# Designing a minibinder against an AbrB family regulator

An exposed β-strand poses a double chemical problem for a binder. Its backbone amides and carbonyls need hydrogen-bond partners once water is displaced, while its side chains need a surface of matching shape and polarity. The target here, an AbrB family transcriptional regulator from the DPANN group, presented strands rich in hydrophobic residues and flanked by charged ones.

Target sequence: MKKPEITSLSSRGQVVIPQEVRDSLNLREGEKFIVMGEGDVIILKKLEIPSFKGIDKIIKKTKELEKP

The starting minibinder had 84 residues: PSEEELRRILREMRRILRETNRLRRELIRKYPNMSEEEFARELSKLVEEYLEKEGASGGIIIIAADKDKKKRRLMVMPYEPEEQ

Structure prediction before any mutation:
Amino acid sequence: MKKPEITSLSSRGQVVIPQEVRDSLNLREGEKFIVMGEGDVIILKKLEIPSFKGIDKIIKKTKELEKP
Amino acid sequence: PSEEELRRILREMRRILRETNRLRRELIRKYPNMSEEEFARELSKLVEEYLEKEGASGGIIIIAADKDKKKRRLMVMPYEPEEQ
């Protein structure tokens, strides 16, 4: 069962993903993520895409739809 | 994953962000005297329930764990899809 872990934000805005979380998701050094944040929440999704160009394109479209 | 799947994932992430922020804010409003430990525990329960209903694909969600954010404490939760 997954249990939330508490960590601290450094003065430079760094956060370390706890080892137990890294192990549960089988994360390795150099793992890439789609990162999205809003308000008091950040989500990281593990990236399994061969090309970053596709992600940039989709992110652009999504931002455009959010324009006032 | 295809371009269409990526678009779906990004929209899912945005929905989760908005709902999680709402759940956090509502919990603070309803129970302003809740301890930080209880706040993190209850919020994680609410978020996990929501993610399960949403059928969210796996990821990591990081949420401000202190109500006033003075201690800069973060709750880090892995979440995985219901498969099995």
């Amino acid at each position: 069962m997954k249990k939330p872990e508490i960590t601290s934000l450094s003065s430079r805005g760094q956060v370390v993903i706890p080892q137990e979380v890294r192990d549960s998701l089988n994360l390795r050094e150099g793992e890439k993520f789609i990162v999205m944040g809003e308000g008091d929440v950040i989500i990281l999704k593990k990236l399994e895409i061969p090309s970053f160009k596709g992600i940039d394109k989709i992110i652009k479209k999504t931002k455009e739809l959010e324009k006032p | 994953p295809s371009e269409e799947e990526l678009r779906r994932i990004l929209r899912e992430m945005r929905r989760i962000l908005r709902e999680t922020n709402r759940l956090r804010r509502e919990l603070i409003r309803k129970y302003p005297n809740m301890s930080e430990e209880e706040f993190a525990r209850e919020l994680s329960k609410l978020v996990e329930e929501y993610l399960e209903k949403e059928g969210a694909s796996g990821g990591i969600i990081i949420i401000a764990a202190d109500k006033d954010k003075k201690k800069r404490r973060l709750m880090v939760m892995p979440y995985e899809p219901e498969e099995q």

All structures and binding effects described here were predicted by computation, and none was measured at the bench.

In the starting model, the binder's first helix lay across target Met36, Val41 and Ile43. Its first strand paired with the target backbone from Asp40 to Leu44, and its second with target Glu5 and Thr7. Each mutant was made from the best design so far, the incumbent, and compared with it.

## Arg7Ile/Arg11Gly

The Arg7Ile/Arg11Gly mutant ranked about the same as the starting design, which remained the incumbent. In the binder's first helix, Arg7 had only grazed target Ile58 and Lys61, and isoleucine merely brushed that same Ile58. Position 11 had no lasting contact in either form, so there was probably little to lose.

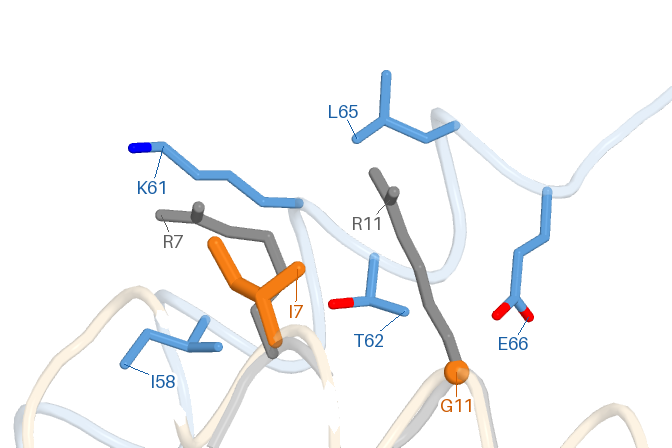
Arg7Ile/Arg11Gly, with old side chains in gray, new ones in orange, and target Ile58, Lys61, Thr62, Leu65 and Glu66 in blue. Throughout, dashed lines are the polar contacts of just the one model drawn; the text goes by what most predictions agree on, which may be fewer bonds.

## Glu48Tyr

Glu48Tyr was computed to be favorable, and the mutant became the incumbent. Glu48, in the binder's second helix, had made no steady contact. The tyrosine rested against target Met1, Lys2 and Pro4 and hydrogen-bonded to the backbone of Lys2. An aromatic ring offers a broad face to methionine and proline, which plausibly outweighed losses elsewhere, including the backbone bond from binder Arg72 to target Leu9.

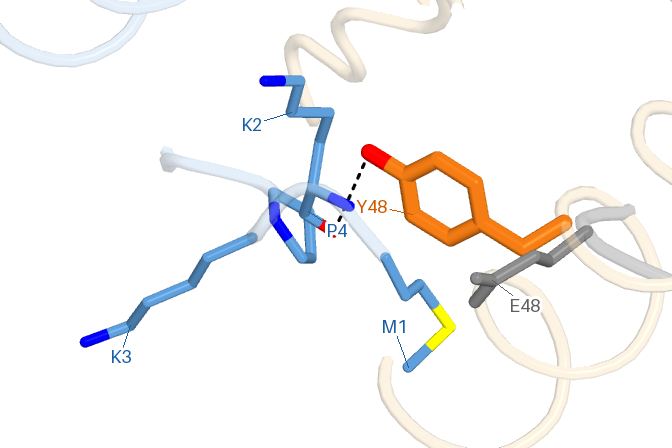
Glu48Tyr beside target Met1, Lys2, Lys3 and Pro4.

## Ile60Phe

With Ile60Phe, the design was predicted to bind worse and was set aside. In the binder's first strand, Ile60 had touched target Ile17 and Leu25 and paired with the backbone of Leu44. Phenylalanine preserved these interactions and added packing against target Phe33 and Leu44. Nearby, binder Gly58 switched its hydrogen bond from target Lys45 to Lys46, suggesting that the ring was accommodated at some cost to the backbone fit.

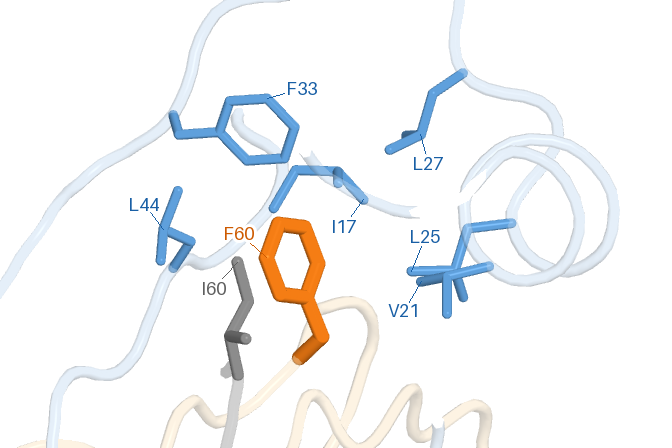
Ile60Phe among target Ile17, Val21, Leu25, Leu27, Phe33 and Leu44.

## Ile16Leu/Lys71Arg

Ile16Leu/Lys71Arg was computed to be neutral and was not retained. Leucine in the first helix covered target Ile43 as isoleucine had, and binder loop position 71 stayed free of steady contact. Both exchanges conserved the character of the side chain, consistent with the unchanged ranking.

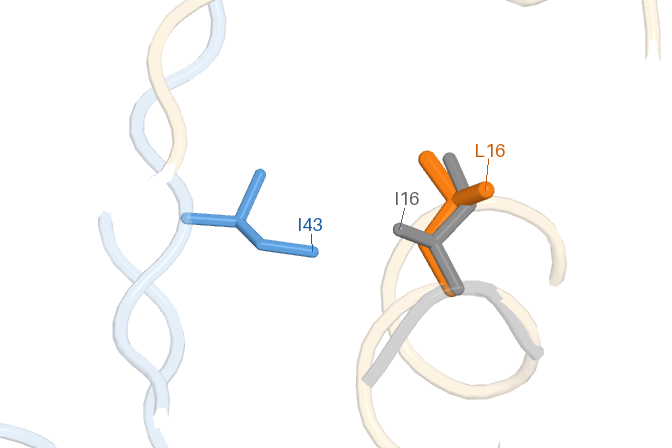
Ile16Leu next to target Ile43, with the old binder laid onto the new pose.

## Arg18Val/Ile60Phe

The combination Arg18Val/Ile60Phe ranked far worse and was discarded. Phe60 again entered the target's hydrophobic patch, now reaching Leu27 as well. In the first helix, valine gave up the glancing contact of Arg18 with target Glu38, while binder Arg14 lost target Met36 and binder Leu17 lost Glu38. Because Ile60Phe alone had cost less, Arg18Val probably added to the penalty, perhaps by removing a complementary charge or because valine is a poor helix former.

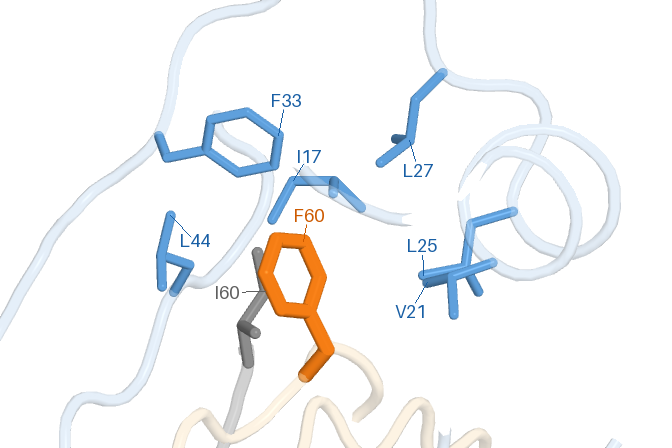
Ile60Phe in the double mutant, with target Ile17, Val21, Leu25, Leu27, Phe33 and Leu44.

## Gly58Tyr

Gly58Tyr was computed to be unfavorable, so the incumbent stood. In the loop before the binder's first strand, the backbone of Gly58 had hydrogen-bonded to target Lys45. Tyrosine lost that bond and only skimmed the lysine. Its bulk may have kept the loop from approaching closely.

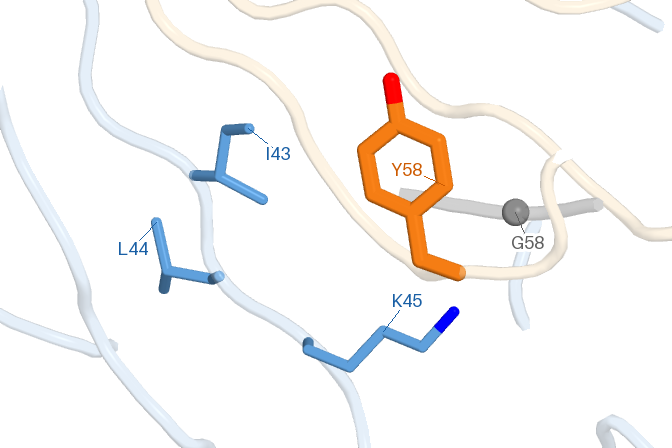
Gly58Tyr near target Ile43, Leu44 and Lys45.

## Arg24Tyr/Lys71Glu

The Arg24Tyr/Lys71Glu mutant was predicted to bind worse and was dropped. Arg24, in the first helix, had formed a salt bridge with target Asp40. Tyrosine still lay against the aspartate but offered no positive charge. Binder position 71 had no stable contact before or after, making the lost bridge the likelier cause, although this pair did not separate the effects.

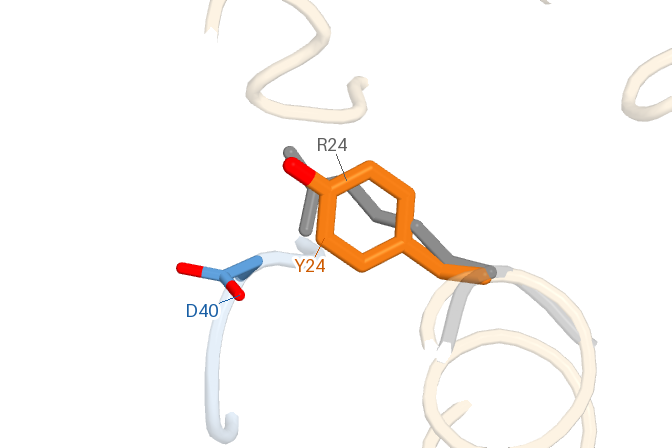
Arg24Tyr and target Asp40, with the old binder superimposed on the new pose.

## Glu38Asp

Shortening a binder side chain by Glu38Asp left the ranking about the same and the incumbent in place. Neither acid at this second-helix position engaged the target. Binder Ile60 lost touch with target Ile17, with no evident penalty.

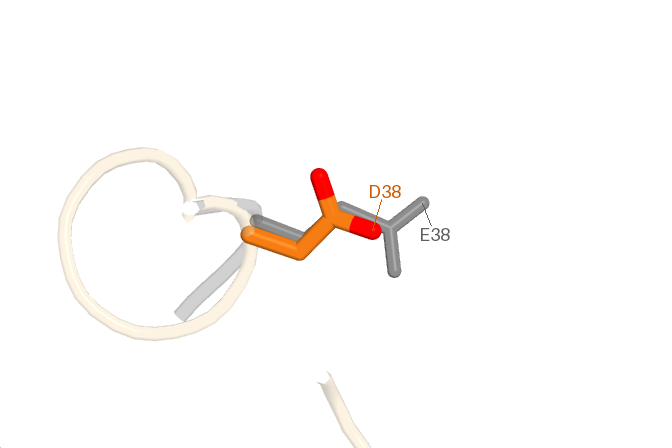
Binder Glu38Asp, with no target residue close enough to be drawn.

## Gly58Ala

Gly58Ala was predicted to bind about as well as the incumbent and was not adopted. Alanine maintained the loop's backbone hydrogen bond to target Lys45. Taken with the tyrosine result, this suggested that the position had room for a methyl group, though not for a large ring.

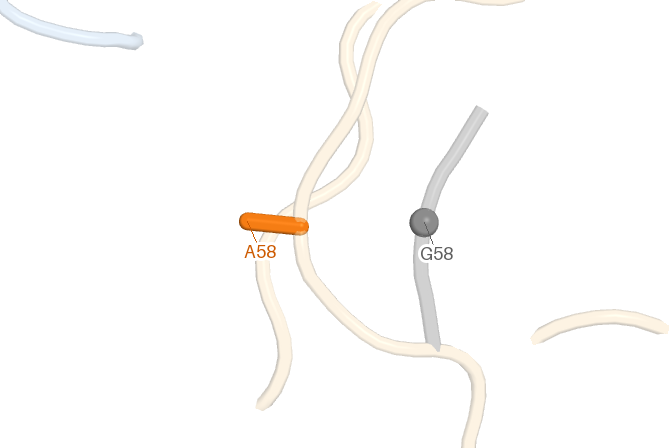
Gly58Ala, with no target residue within drawing distance.

## Leu10Met

For Leu10Met the computed effect was neutral, and leucine was kept. Methionine in the first helix retained the contact with target Met36 and extended to Thr62, while binder Arg72 regained its backbone bond to target Leu9. These additions brought no clear benefit, and either hydrophobic side chain seemed adequate.

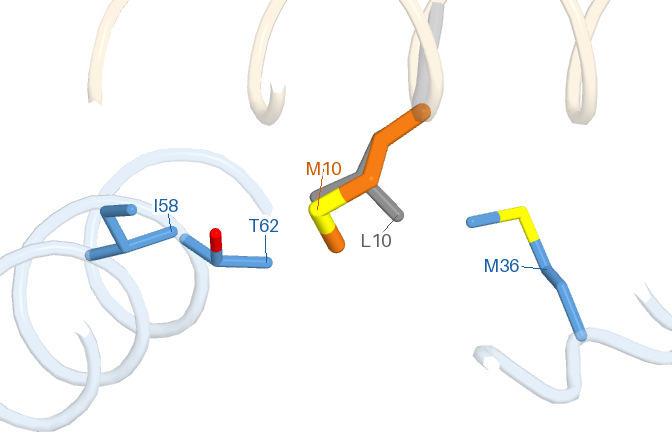
Leu10Met with target Met36, Ile58 and Thr62, the old binder overlaid on the new pose.

## Asp66Phe

The Asp66Phe mutant ranked better and became the incumbent, carrying Glu48Tyr with it. Asp66, in the loop between the binder's strands, had lacked a steady partner, whereas phenylalanine settled against target Ile6. Covering a branched hydrocarbon with a ring shields both from water, a likely source of the gain.

The first strand also appeared to slip by one residue. Binder Gly59 paired with target Lys46, binder Ile60 left target Leu44 and Leu25 for Lys45, and binder Ile61 took over the contact with target Ile17. This rearrangement may have contributed too.

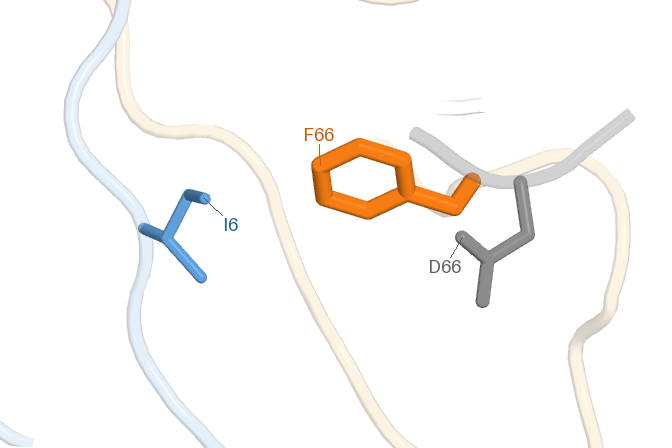
Asp66Phe beside target Ile6.

## Leu74Ser

Leu74Ser was computed to be strongly unfavorable and was rejected. In the binder's second strand, Leu74 had both paired with the backbone of target Thr7 and packed against that residue. Serine kept only the backbone bond, and the first strand slid back toward its earlier pairing. A small polar side chain probably left the neighboring hydrophobic surface poorly covered, a loss that a new salt bridge from binder Glu12 to target Lys45 did not offset.

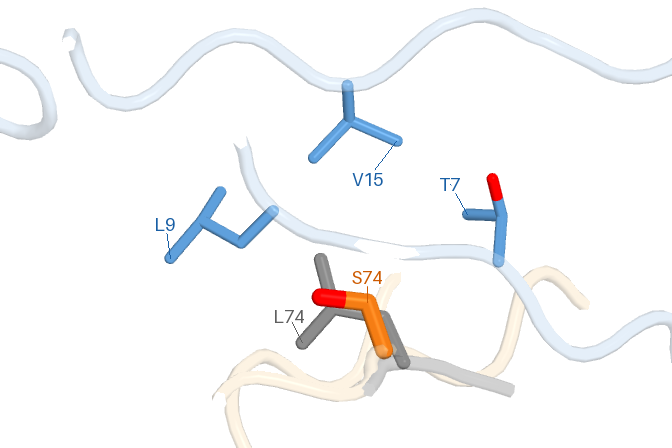
Leu74Ser with target Thr7, Leu9 and Val15.

## Arg24His

Arg24His ranked worse, and arginine stayed. Like tyrosine at this helix position, histidine touched target Asp40 without forming the salt bridge. Histidine is shorter than arginine and mostly uncharged at neutral pH. Although binder Ile61 also lost target Ile17 and Phe33, this single mutation strengthened the inference that the aspartate favored a positive partner.

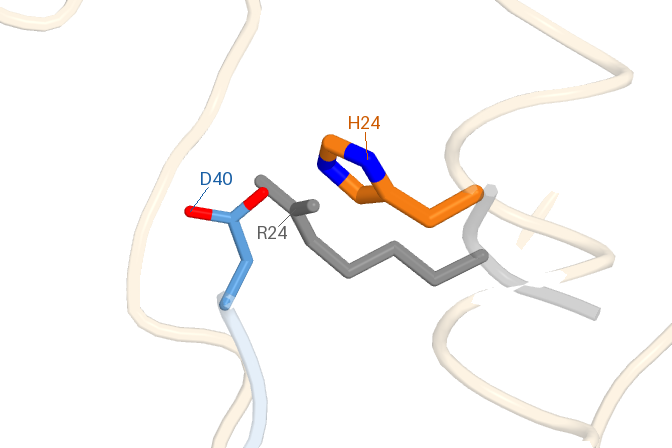
Arg24His opposite target Asp40.

## Ile16Glu/Thr20Leu

The design carrying Ile16Glu/Thr20Leu was predicted to bind far worse and went no further. In the first helix, position 16 traded its packing against target Ile43 for a salt bridge with target Lys45. Leu20 touched target Val41 as threonine had, but binder Leu17 lost target Ile42. A carboxylate beside a hydrophobic surface is costly to desolvate, and the larger leucine may have displaced the helix. Either mutation, or both, could have been responsible.

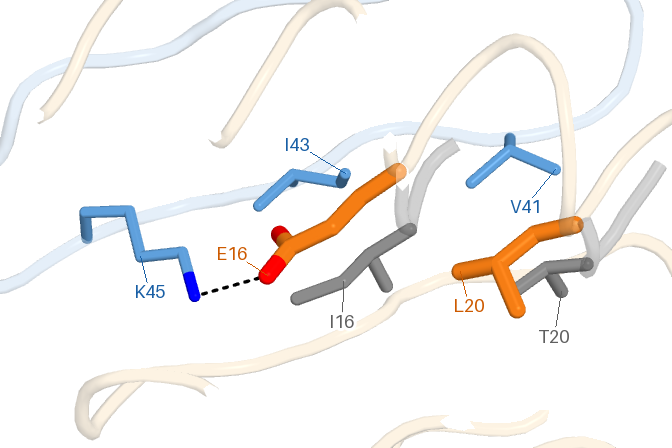
Ile16Glu/Thr20Leu with target Val41, Ile43 and Lys45.

## Arg11Glu

The charge reversal Arg11Glu ranked level with the incumbent and did not replace it. Neither side chain held a contact with the target. Together with the earlier glycine substitution, this suggested that binding was largely indifferent to this first-helix position.

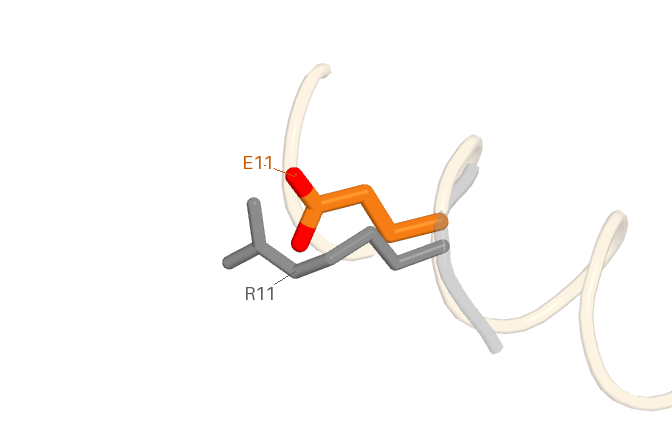
Arg11Glu, with no target residue near enough to appear.

## Leu10Val/Arg72Tyr

Leu10Val/Arg72Tyr was predicted to bind better, and both mutations entered the incumbent. Valine preserved the first helix's contact with target Met36. In the loop before the second strand, Tyr72 kept arginine's backbone bond to target Leu9 and also packed against that leucine. Elsewhere, binder Ala40, Lys45 and Leu74 gained contacts with target Pro4, Met1 and Val15, respectively. The new aromatic packing was a plausible explanation, but neither mutation was tested alone.

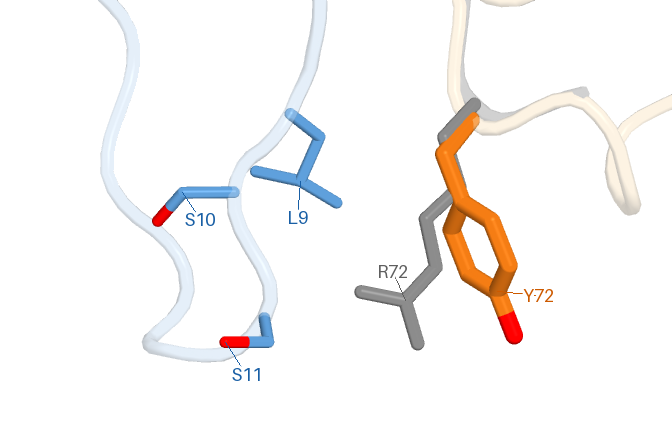
Arg72Tyr alongside target Leu9, Ser10 and Ser11.

## Ala65Gly

Ala65Gly ranked far worse, and alanine was retained. In the binder's first strand, Ala65 had paired with the backbone of target Asp40, whereas glycine made no persistent contact. The bond from binder Gly59 to target Lys46, at the strand's other end, also disappeared. Glycine has the same backbone bonding groups but much more conformational freedom, so it probably loosened the strand.

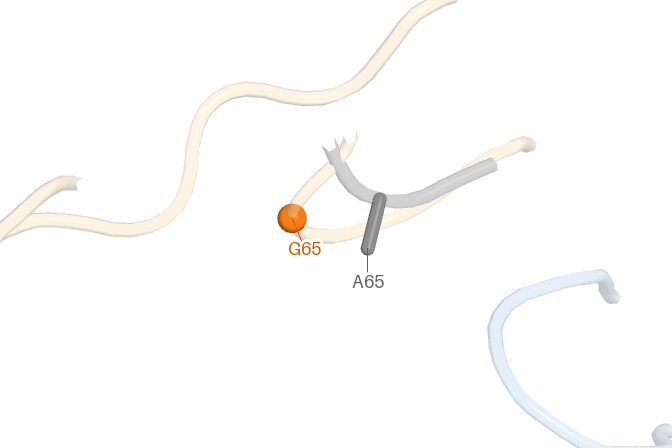
Ala65Gly, with the old binder laid onto the new pose and no target residue close enough to be drawn.

## Leu17Phe

Leu17Phe was computed to be unfavorable and was not kept. From the first helix, Leu17 had spanned target Met36, Gly37, Glu38, Val41, Ile42 and Ile43. Phenylalanine reached only Gly37, Glu38 and Val41, and binder Arg18 lost a salt bridge with target Glu38. The flat, rigid ring apparently fitted this surface less well than the branched leucine.

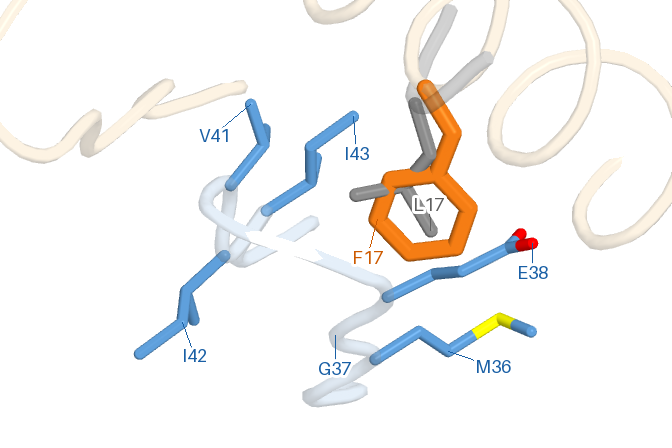
Leu17Phe against target Met36, Gly37, Glu38, Val41, Ile42 and Ile43.

## Leu10Val/Glu48Tyr/Asp66Phe/Arg72Tyr

The best design overall carried Leu10Val/Glu48Tyr/Asp66Phe/Arg72Tyr. It ranked far better than the starting design, and its interface was predicted with confidence.

Final sequence: PSEEELRRIVREMRRILRETNRLRRELIRKYPNMSEEEFARELSKLVYEYLEKEGASGGIIIIAAFKDKKKYRLMVMPYEPEEQ

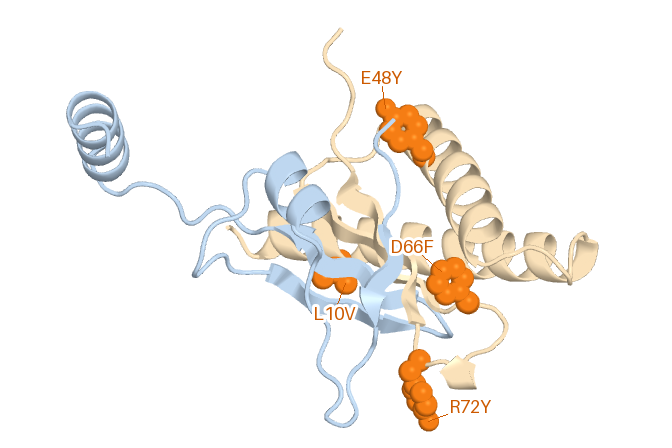
The whole final complex, with the target in pale blue, the binder in pale orange and the side chains of Leu10Val/Glu48Tyr/Asp66Phe/Arg72Tyr as orange spheres.

## What the predictions favored

The predictions favored backbone pairing supported by hydrophobic side chains. Binder Gly59, Ile61, Ile63 and Ala65 paired with target Lys46, Leu44, Ile42 and Asp40, while binder Tyr72, Leu74 and Val76 paired with target Leu9, Thr7 and Glu5. On the first helix, Met13, Ile16 and Leu17 supplied nonaromatic, hydrophobic cover around target Ile43, and Arg24 supplied a long, positive side chain for target Asp40. Binder position 10 accepted several hydrophobic residues, and positions 11 and 38 tolerated the changes tried.

Every computed improvement included an aromatic residue replacing a charged one that had done no steady packing: at binder position 48 near target Met1, at 66 near Ile6 and, together with Leu10Val, at 72 near Leu9. By contrast, the predictions disfavored rings at binder positions 17, 58 and 60, a small polar residue at 74, glycine at 65 and loss of the positive charge at 24. Valine at 18, and glutamate at 16 with leucine at 20, also appeared best avoided, although that evidence came only from double mutants.